# Reshaping a minibinder against bacterial peptide deformylase

The binder covered a varied stretch of bacterial peptide deformylase, the enzyme that removes the formyl group from newly made proteins. This surface took in a hydrophobic patch bordered by exposed backbone, loops carrying both acidic and basic side chains, and a C-terminal end rich in arginine and lysine.

Target sequence: MAVLKIVTLPHPVLKEKTKPVTAFNDAKLNQLISDMAETMYDAPGVGLAANQVGISLSLAVIDVEWKEPLEKKHTKTAPKSYKIFINPEVLEKSGPIEFEEGCLSLPAVTGVTKRYNQVTVKYQDPSGKSHTLKAEGILAVALQHETDHLNGKLYIDHLGPLKRDLVLKRYKKTRR

Starting binder: DLREEIEELREEFARVMQAFAKFMAYLLHSNNGGGGSHSHHDHHHVYFSPEEAARIAWYYLRMMRRIRLRIEELEEELQ

Here is the predicted structure of the unmutated complex.
Amino acid sequence: MAVLKIVTLPHPVLKEKTKPVTAFNDAKLNQLISDMAETMYDAPGVGLAANQVGISLSLAVIDVEWKEPLEKKHTKTAPKSYKIFINPEVLEKSGPIEFEEGCLSLPAVTGVTKRYNQVTVKYQDPSGKSHTLKAEGILAVALQHETDHLNGKLYIDHLGPLKRDLVLKRYKKTRR
Amino acid sequence: DLREEIEELREEFARVMQAFAKFMAYLLHSNNGGGGSHSHHDHHHVYFSPEEAARIAWYYLRMMRRIRLRIEELEEELQ
């Protein structure tokens, strides 16, 4: 298990549509999934898309249930139960909401986006079996966020041009 | 310079803290019923279960921790 490097803007992989996963029950895929989950928890984040670690595959991991230790010096682990979304596709969405979003690939800046509180998502598990999930709340927002990444979109693409420019200006001030 | 970057991060921390406080105030209003029924046209009201509210609170705490850790890194570089 390894912590991978999270790529940040302006890395071009973040703006490219990812390739579908076509090989299942695959040791390399399973290793990537494991490494992505460890990377997500280390950051820490609610979710992580493969292109955020420089890999152009339609794969994301999400854990909205995990409660991390608040202090670095603690060695206790909180319960971890990440979900795996391969080739995800949002089929339906409803219940418009506003949500303050951040992104591991835009560290230390946030913005208010318009998202949906309920989504229906089709996806595959690591064995290639298809699933349909009706999600709500922060899981629904996370699925929209990670699916956007896999399509080369960031949360700032949901902002109007003025708000997007303001967030990017703040981002550039925090990057050295 | 690093001092300007740290100050901008402190401002971002304050913005996230304000968003968290706004969310907590929203929860108190929604949980207490607000003294009346909401309108069918009120698209801004989303009711949260205690479990969902906890997930959102942890999300905000996680964002604030990331910013704090970045500030600490930059402060060490100044030494």

The 79-residue binder had two helices joined by a long loop. Its first helix lay along the target's C-terminal end, while its second crossed the hydrophobic patch. All structures and effects on binding described here were computed predictions, not measurements. Each design was compared with the parent sequence, meaning the best one up to that point.

## Tyrosine 59 to phenylalanine

Changing tyrosine 59 to phenylalanine was predicted to impair binding. From the binder's second helix, Tyr59 had packed against the target's Val46, Phe99 and Ile138 and hydrogen-bonded to the backbone of Glu100 and Gly102. The new design could not be placed reliably on the target. Since phenylalanine lacks only the hydroxyl, those backbone bonds probably helped hold the ring in position.

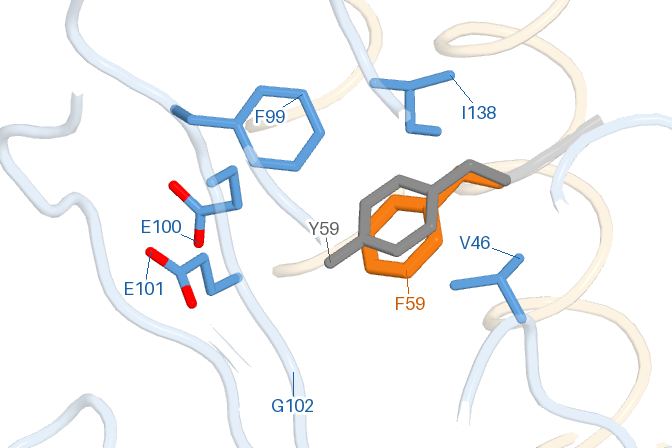
Tyrosine 59 to phenylalanine, with the old side chain in gray, the new one in orange, and target residues including Val46, Phe99, Glu100, Gly102 and Ile138 in blue. Dashes in these pictures mark polar contacts in a single prediction; the text counts only contacts that most of the models share.

## Glutamate 5 to glutamine

Glutamate 5 to glutamine, in the first helix, was predicted to boost binding greatly. Glu5 had rested against the target's Thr174 and Arg176 without forming a salt bridge. Gln5 packed against Arg175 and Arg176 and hydrogen-bonded to the backbone of Arg176. An amide can donate a hydrogen bond where a carboxylate cannot, which may explain the gain, even though the binder's Glu12 lost its bonds to target Thr110. This design became the parent sequence.

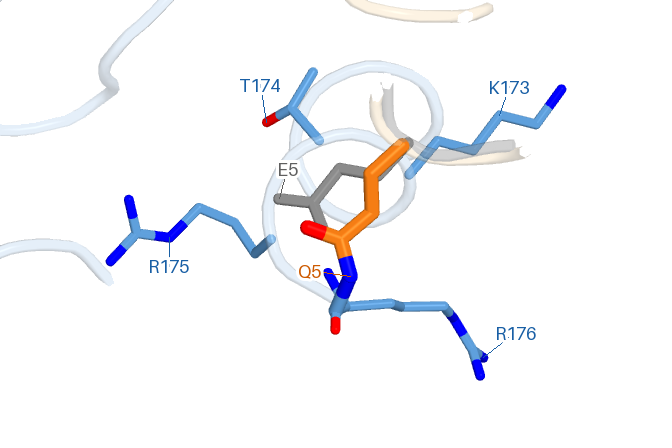
Glutamate 5 to glutamine beside target Thr174, Arg175 and Arg176.

## Glutamate 12 to glutamine

Further along that helix, glutamate 12 to glutamine was predicted to diminish binding sharply. Gln12 still touched the target's Ala108 and Val109, but traded the salt bridge with Arg170 for a hydrogen bond to that residue's backbone. The binder's Gln5 also lost its hold on target Arg176. A neutral bond was apparently a poor substitute for the charge pair.

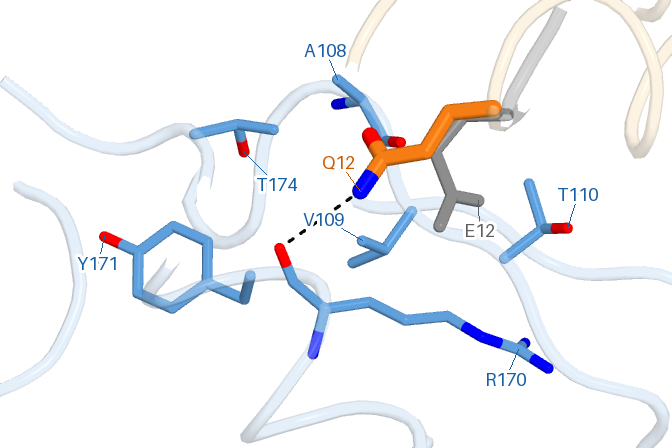
Glutamate 12 to glutamine near target Ala108, Val109 and Arg170.

## Histidine 43 to tyrosine and arginine 62 to lysine

Together, histidine 43 to tyrosine and arginine 62 to lysine were predicted to improve binding. At this stage neither residue at binder loop position 43 made a lasting contact. In the second helix, Lys62 gave up the arginine's salt bridge to target Glu68, kept the contacts with Pro44, Gly45 and the Trp66 backbone, and added packing against Val46, Trp66 and Glu68. The slimmer lysine may have fitted better between these loops, though neither change was tested alone. Both were carried forward.

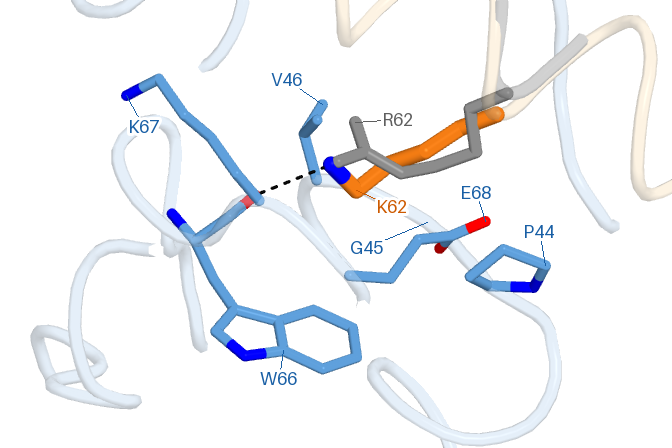
Arginine 62 to lysine among target Pro44, Gly45, Val46, Trp66 and Glu68.

## Glutamate 12 to glutamine in the new parent sequence

In this background, glutamate 12 to glutamine was predicted to impair binding. Packing against the target's Ala108 and Val109 survived, but nothing replaced the salt bridge to Arg170, again suggesting that the charge mattered.

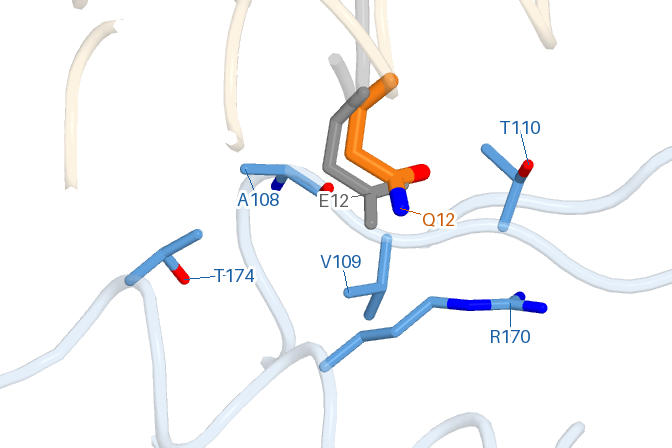
Glutamate 12 to glutamine alongside target Ala108, Val109 and Arg170.

## Methionine 63 to phenylalanine

A steep fall in binding was predicted for methionine 63 to phenylalanine. In the second helix, Met63 had only grazed the target's Glu100, Gly102 and Thr110, yet with Phe63 no dependable complex emerged. Perhaps the space accepted a flexible chain but not a rigid ring.

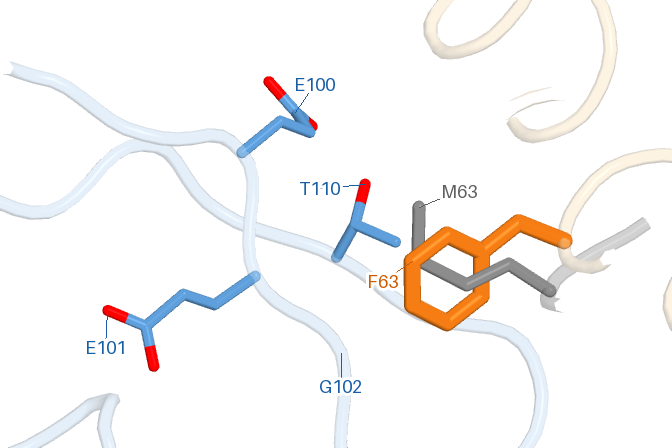
Methionine 63 to phenylalanine near target Glu100, Gly102 and Thr110.

## Tyrosine 59 to tryptophan and isoleucine 67 to glycine

Pairing tyrosine 59 to tryptophan with isoleucine 67 to glycine was predicted to diminish binding severely. The binder's position became uncertain. Tryptophan is bulkier than tyrosine and lacks its hydroxyl, while glycine removed the side chain that had touched target Ala108 and may have loosened the helix. Either could have been responsible.

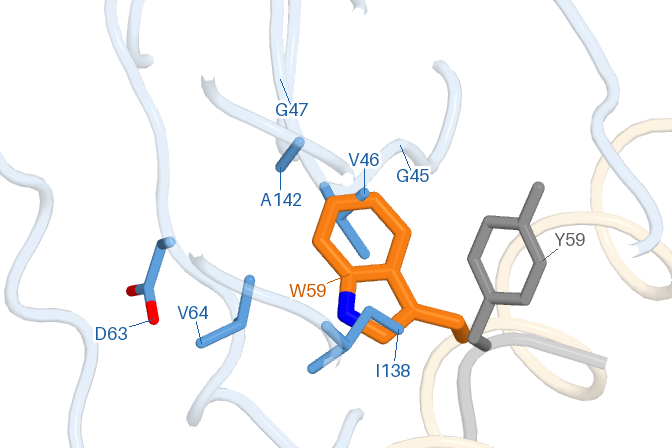
Tyrosine 59 to tryptophan, laid onto the earlier design's pose, near target Val46, Val64 and Ile138.

## Glutamine 5 to methionine and arginine 55 to glutamine

Glutamine 5 to methionine, combined with arginine 55 to glutamine, was predicted to impair binding heavily. Met5 still packed along the target's tail but had no amide for hydrogen bonding. In the second helix, Gln55 stayed against target Ile138 and reached Val64, but lost the arginine's salt bridge to Glu65. The binder's nearby Glu52 also let go of target Gly137 and the Ile138 backbone. These polar losses offered a plausible explanation, though the two changes could not be separated.

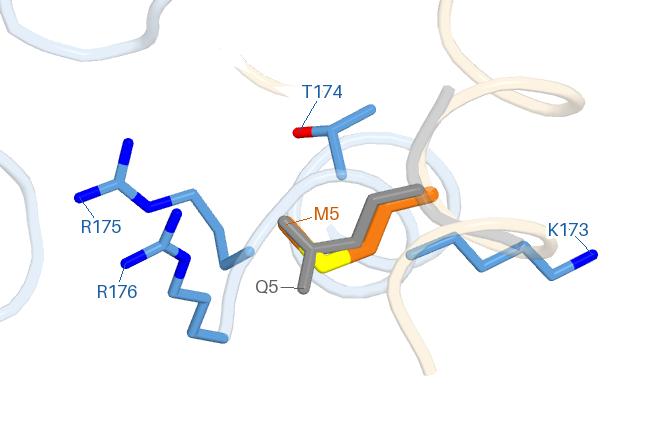
Glutamine 5 to methionine beside target Thr174, Arg175 and Arg176.

## Aspartate 1 to tryptophan

At the binder's N-terminus, aspartate 1 to tryptophan was predicted to diminish binding. Asp1 had hardly reached the target's Arg176, whereas Trp1 packed against it. The contacts did not explain the decline, although losing a negative charge near the basic tail may have contributed.

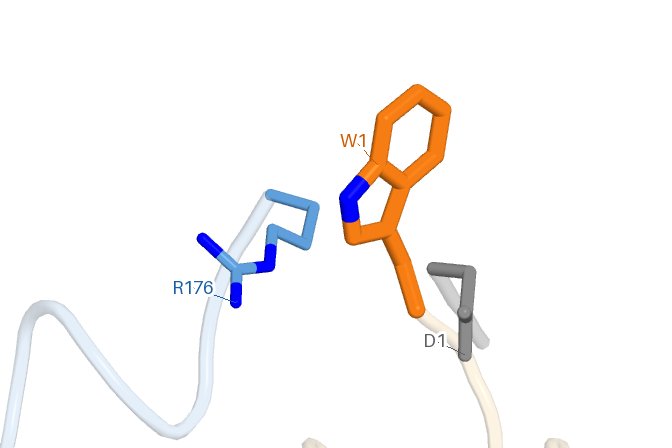
Aspartate 1 to tryptophan next to target Arg176.

## Glutamate 12 to glutamine and glycine 36 to serine

Glutamate 12 to glutamine, now accompanied by glycine 36 to serine, was predicted to impair binding. Binder loop position 36 had no persistent contact before or after. Gln12 touched the target's Arg170 but could not form a salt bridge, so this change was the likelier cause, given its behavior alone.

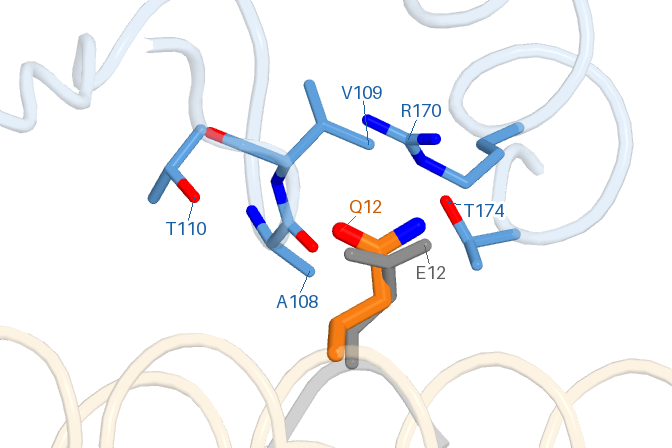
Glutamate 12 to glutamine with target Ala108, Val109 and Arg170.

## Arginine 70 to glutamate

Reversing a charge in the second helix, arginine 70 to glutamate was predicted to boost binding. Arg70 had found no steady partner, whereas Glu70 formed a salt bridge with the target's Arg175. The binder's Gln5 also gained a hydrogen bond to the backbone of target Thr174. An acid evidently suited this basic neighborhood, and the design became the parent sequence.

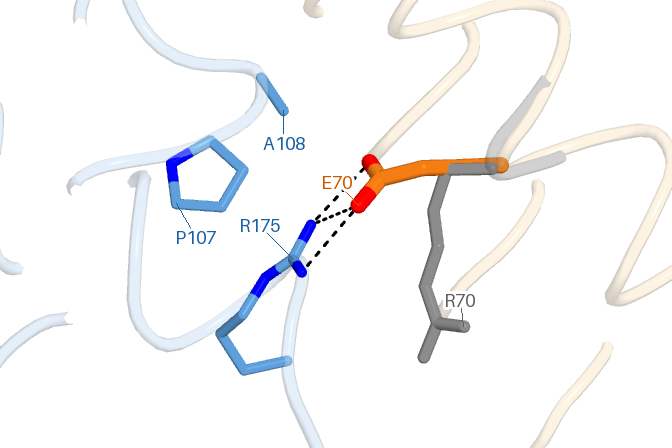
Arginine 70 to glutamate near target Pro107, Ala108 and Arg175.

## Arginine 55 to aspartate

Arginine 55 to aspartate was predicted to diminish binding substantially. Arg55 had paired with the target's Glu65 and packed against Ile138. The short Asp55 no longer reached Ile138 and put a negative charge beside Glu65. It did form a salt bridge with target Lys67, but that seemingly fell well short of compensating.

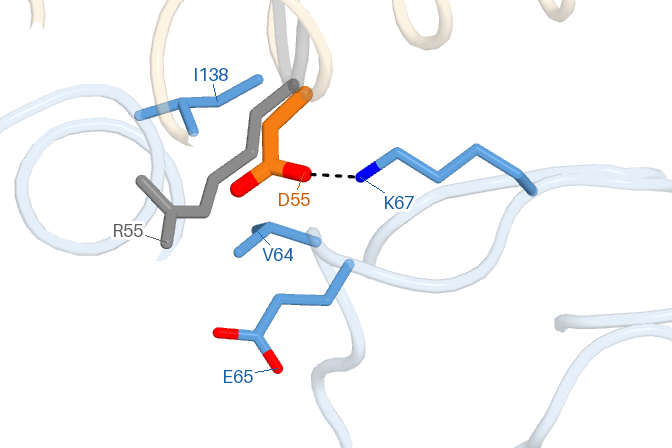
Arginine 55 to aspartate among target Glu65, Lys67 and Ile138.

## Leucine 69 to arginine

Predicted binding was essentially unchanged by leucine 69 to arginine. In the second helix, Leu69 had just brushed the target's Ala43. Arg69 formed a salt bridge with target Asp42 and hydrogen bonds to the backbone of Asp42 and Ala43. Such bonds at an interface's edge may gain little over bonds to water, and the change was not kept.

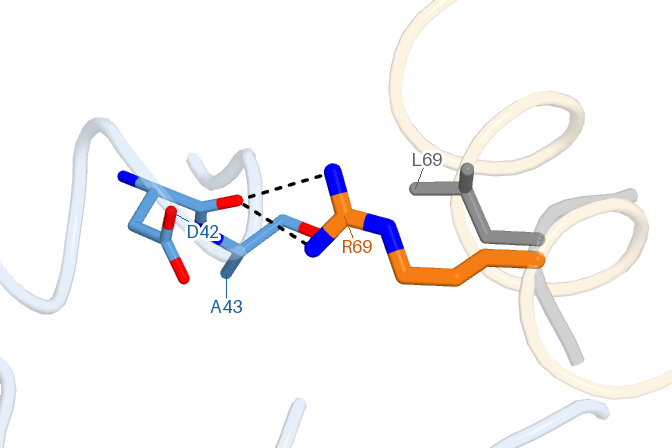
Leucine 69 to arginine beside target Asp42 and Ala43.

## Glutamate 52 to glutamine and tyrosine 60 to phenylalanine

Glutamate 52 to glutamine with tyrosine 60 to phenylalanine was predicted to impair binding severely. In the second helix, Glu52 had touched the target's Gly137 and hydrogen-bonded to the Ile138 backbone, while Tyr60 lay against Glu100. The altered binder found no convincing placement. A carboxylate is a stronger acceptor than an amide, but the lost hydroxyl could also have mattered.

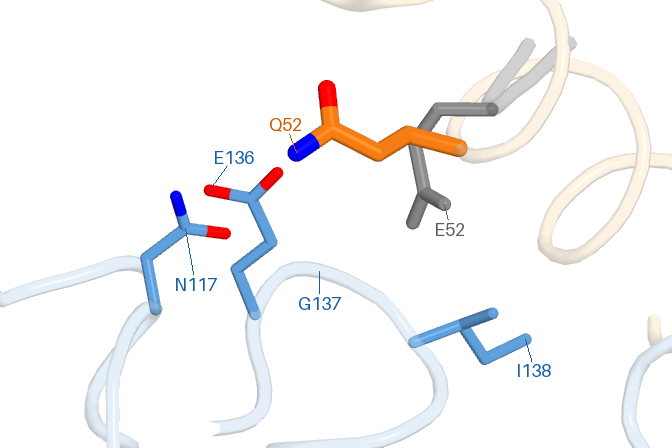
Glutamate 52 to glutamine, laid onto the earlier design's pose, near target Gly137 and Ile138.

## Arginine 65 to tyrosine

Arginine 65 to tyrosine left predicted binding about where it was. From the second helix, Tyr65 kept the arginine's contact with target Pro44 and added Leu70, while the binder's Lys62 slipped off target Val46. These small shifts may have canceled, and the parent sequence stood.

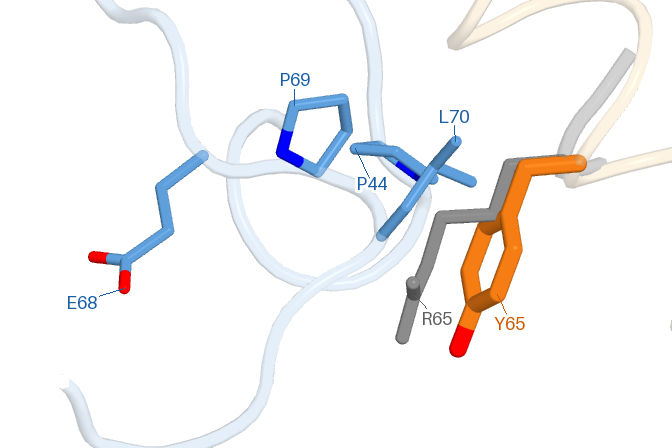
Arginine 65 to tyrosine near target Pro44 and Leu70.

## Arginine 15 to lysine and arginine 65 to aspartate

For arginine 15 to lysine with arginine 65 to aspartate, a large loss of binding was predicted. In the first helix, Arg15 had packed against the target's Arg170 despite their like charges, and the binder's Arg65 had touched target Pro44. No trustworthy arrangement remained. Arginines can stack in a way lysine cannot, and aspartate is short and poor in helices, but neither effect was isolated.

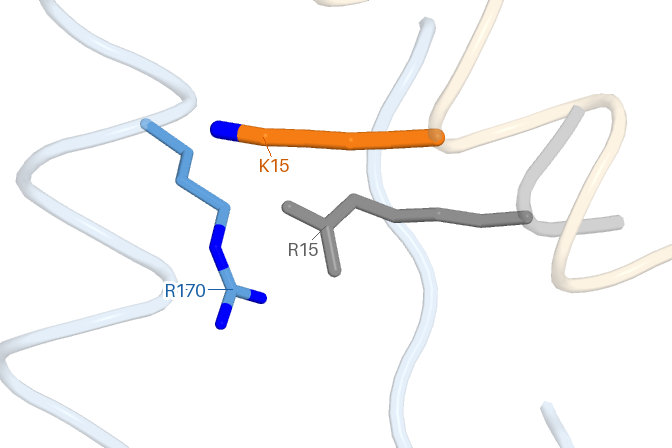
Arginine 15 to lysine next to target Arg170.

## The final design

The best design was the one that introduced arginine 70 to glutamate. It also carried glutamate 5 to glutamine, histidine 43 to tyrosine and arginine 62 to lysine, and was predicted to bind far better than the starting binder. In its confidently modeled interface, the binder's Tyr43 packed against the target's Pro96 and Ile97.

Final binder: DLREQIEELREEFARVMQAFAKFMAYLLHSNNGGGGSHSHHDYHHVYFSPEEAARIAWYYLKMMRRIRLEIEELEEELQ

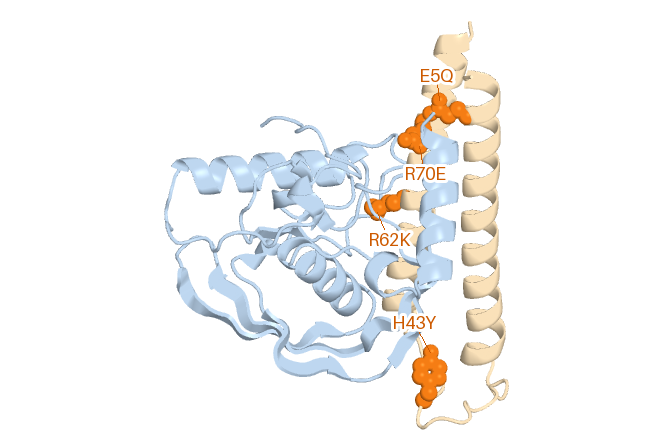
The whole final complex, with the target in pale blue, the binder in pale orange, and side chains that differ from the start as orange spheres.

## What this target wants from a binder

The predictions favored tyrosine at binder position 59, with its ring on the target's Val46, Phe99 and Ile138 and its hydroxyl available to the neighboring backbone. Around it, they favored arginine at 55 opposite target Glu65 and flexible methionine at 63. Lysine at 62 and tyrosine at 43 were supported only as a pair, as was keeping glutamate at 52 and tyrosine at 60.

Along the target's basic end, the predictions favored glutamates at binder positions 12 and 70, paired with target Arg170 and Arg175, but a neutral glutamine at 5, where the partner was backbone. They argued against neutralizing position 12, placing an acid at 55, removing the hydroxyl at 59, or putting a bulky ring at 1 or 63. Extra contacts from positions 65 and 69 brought no predicted benefit.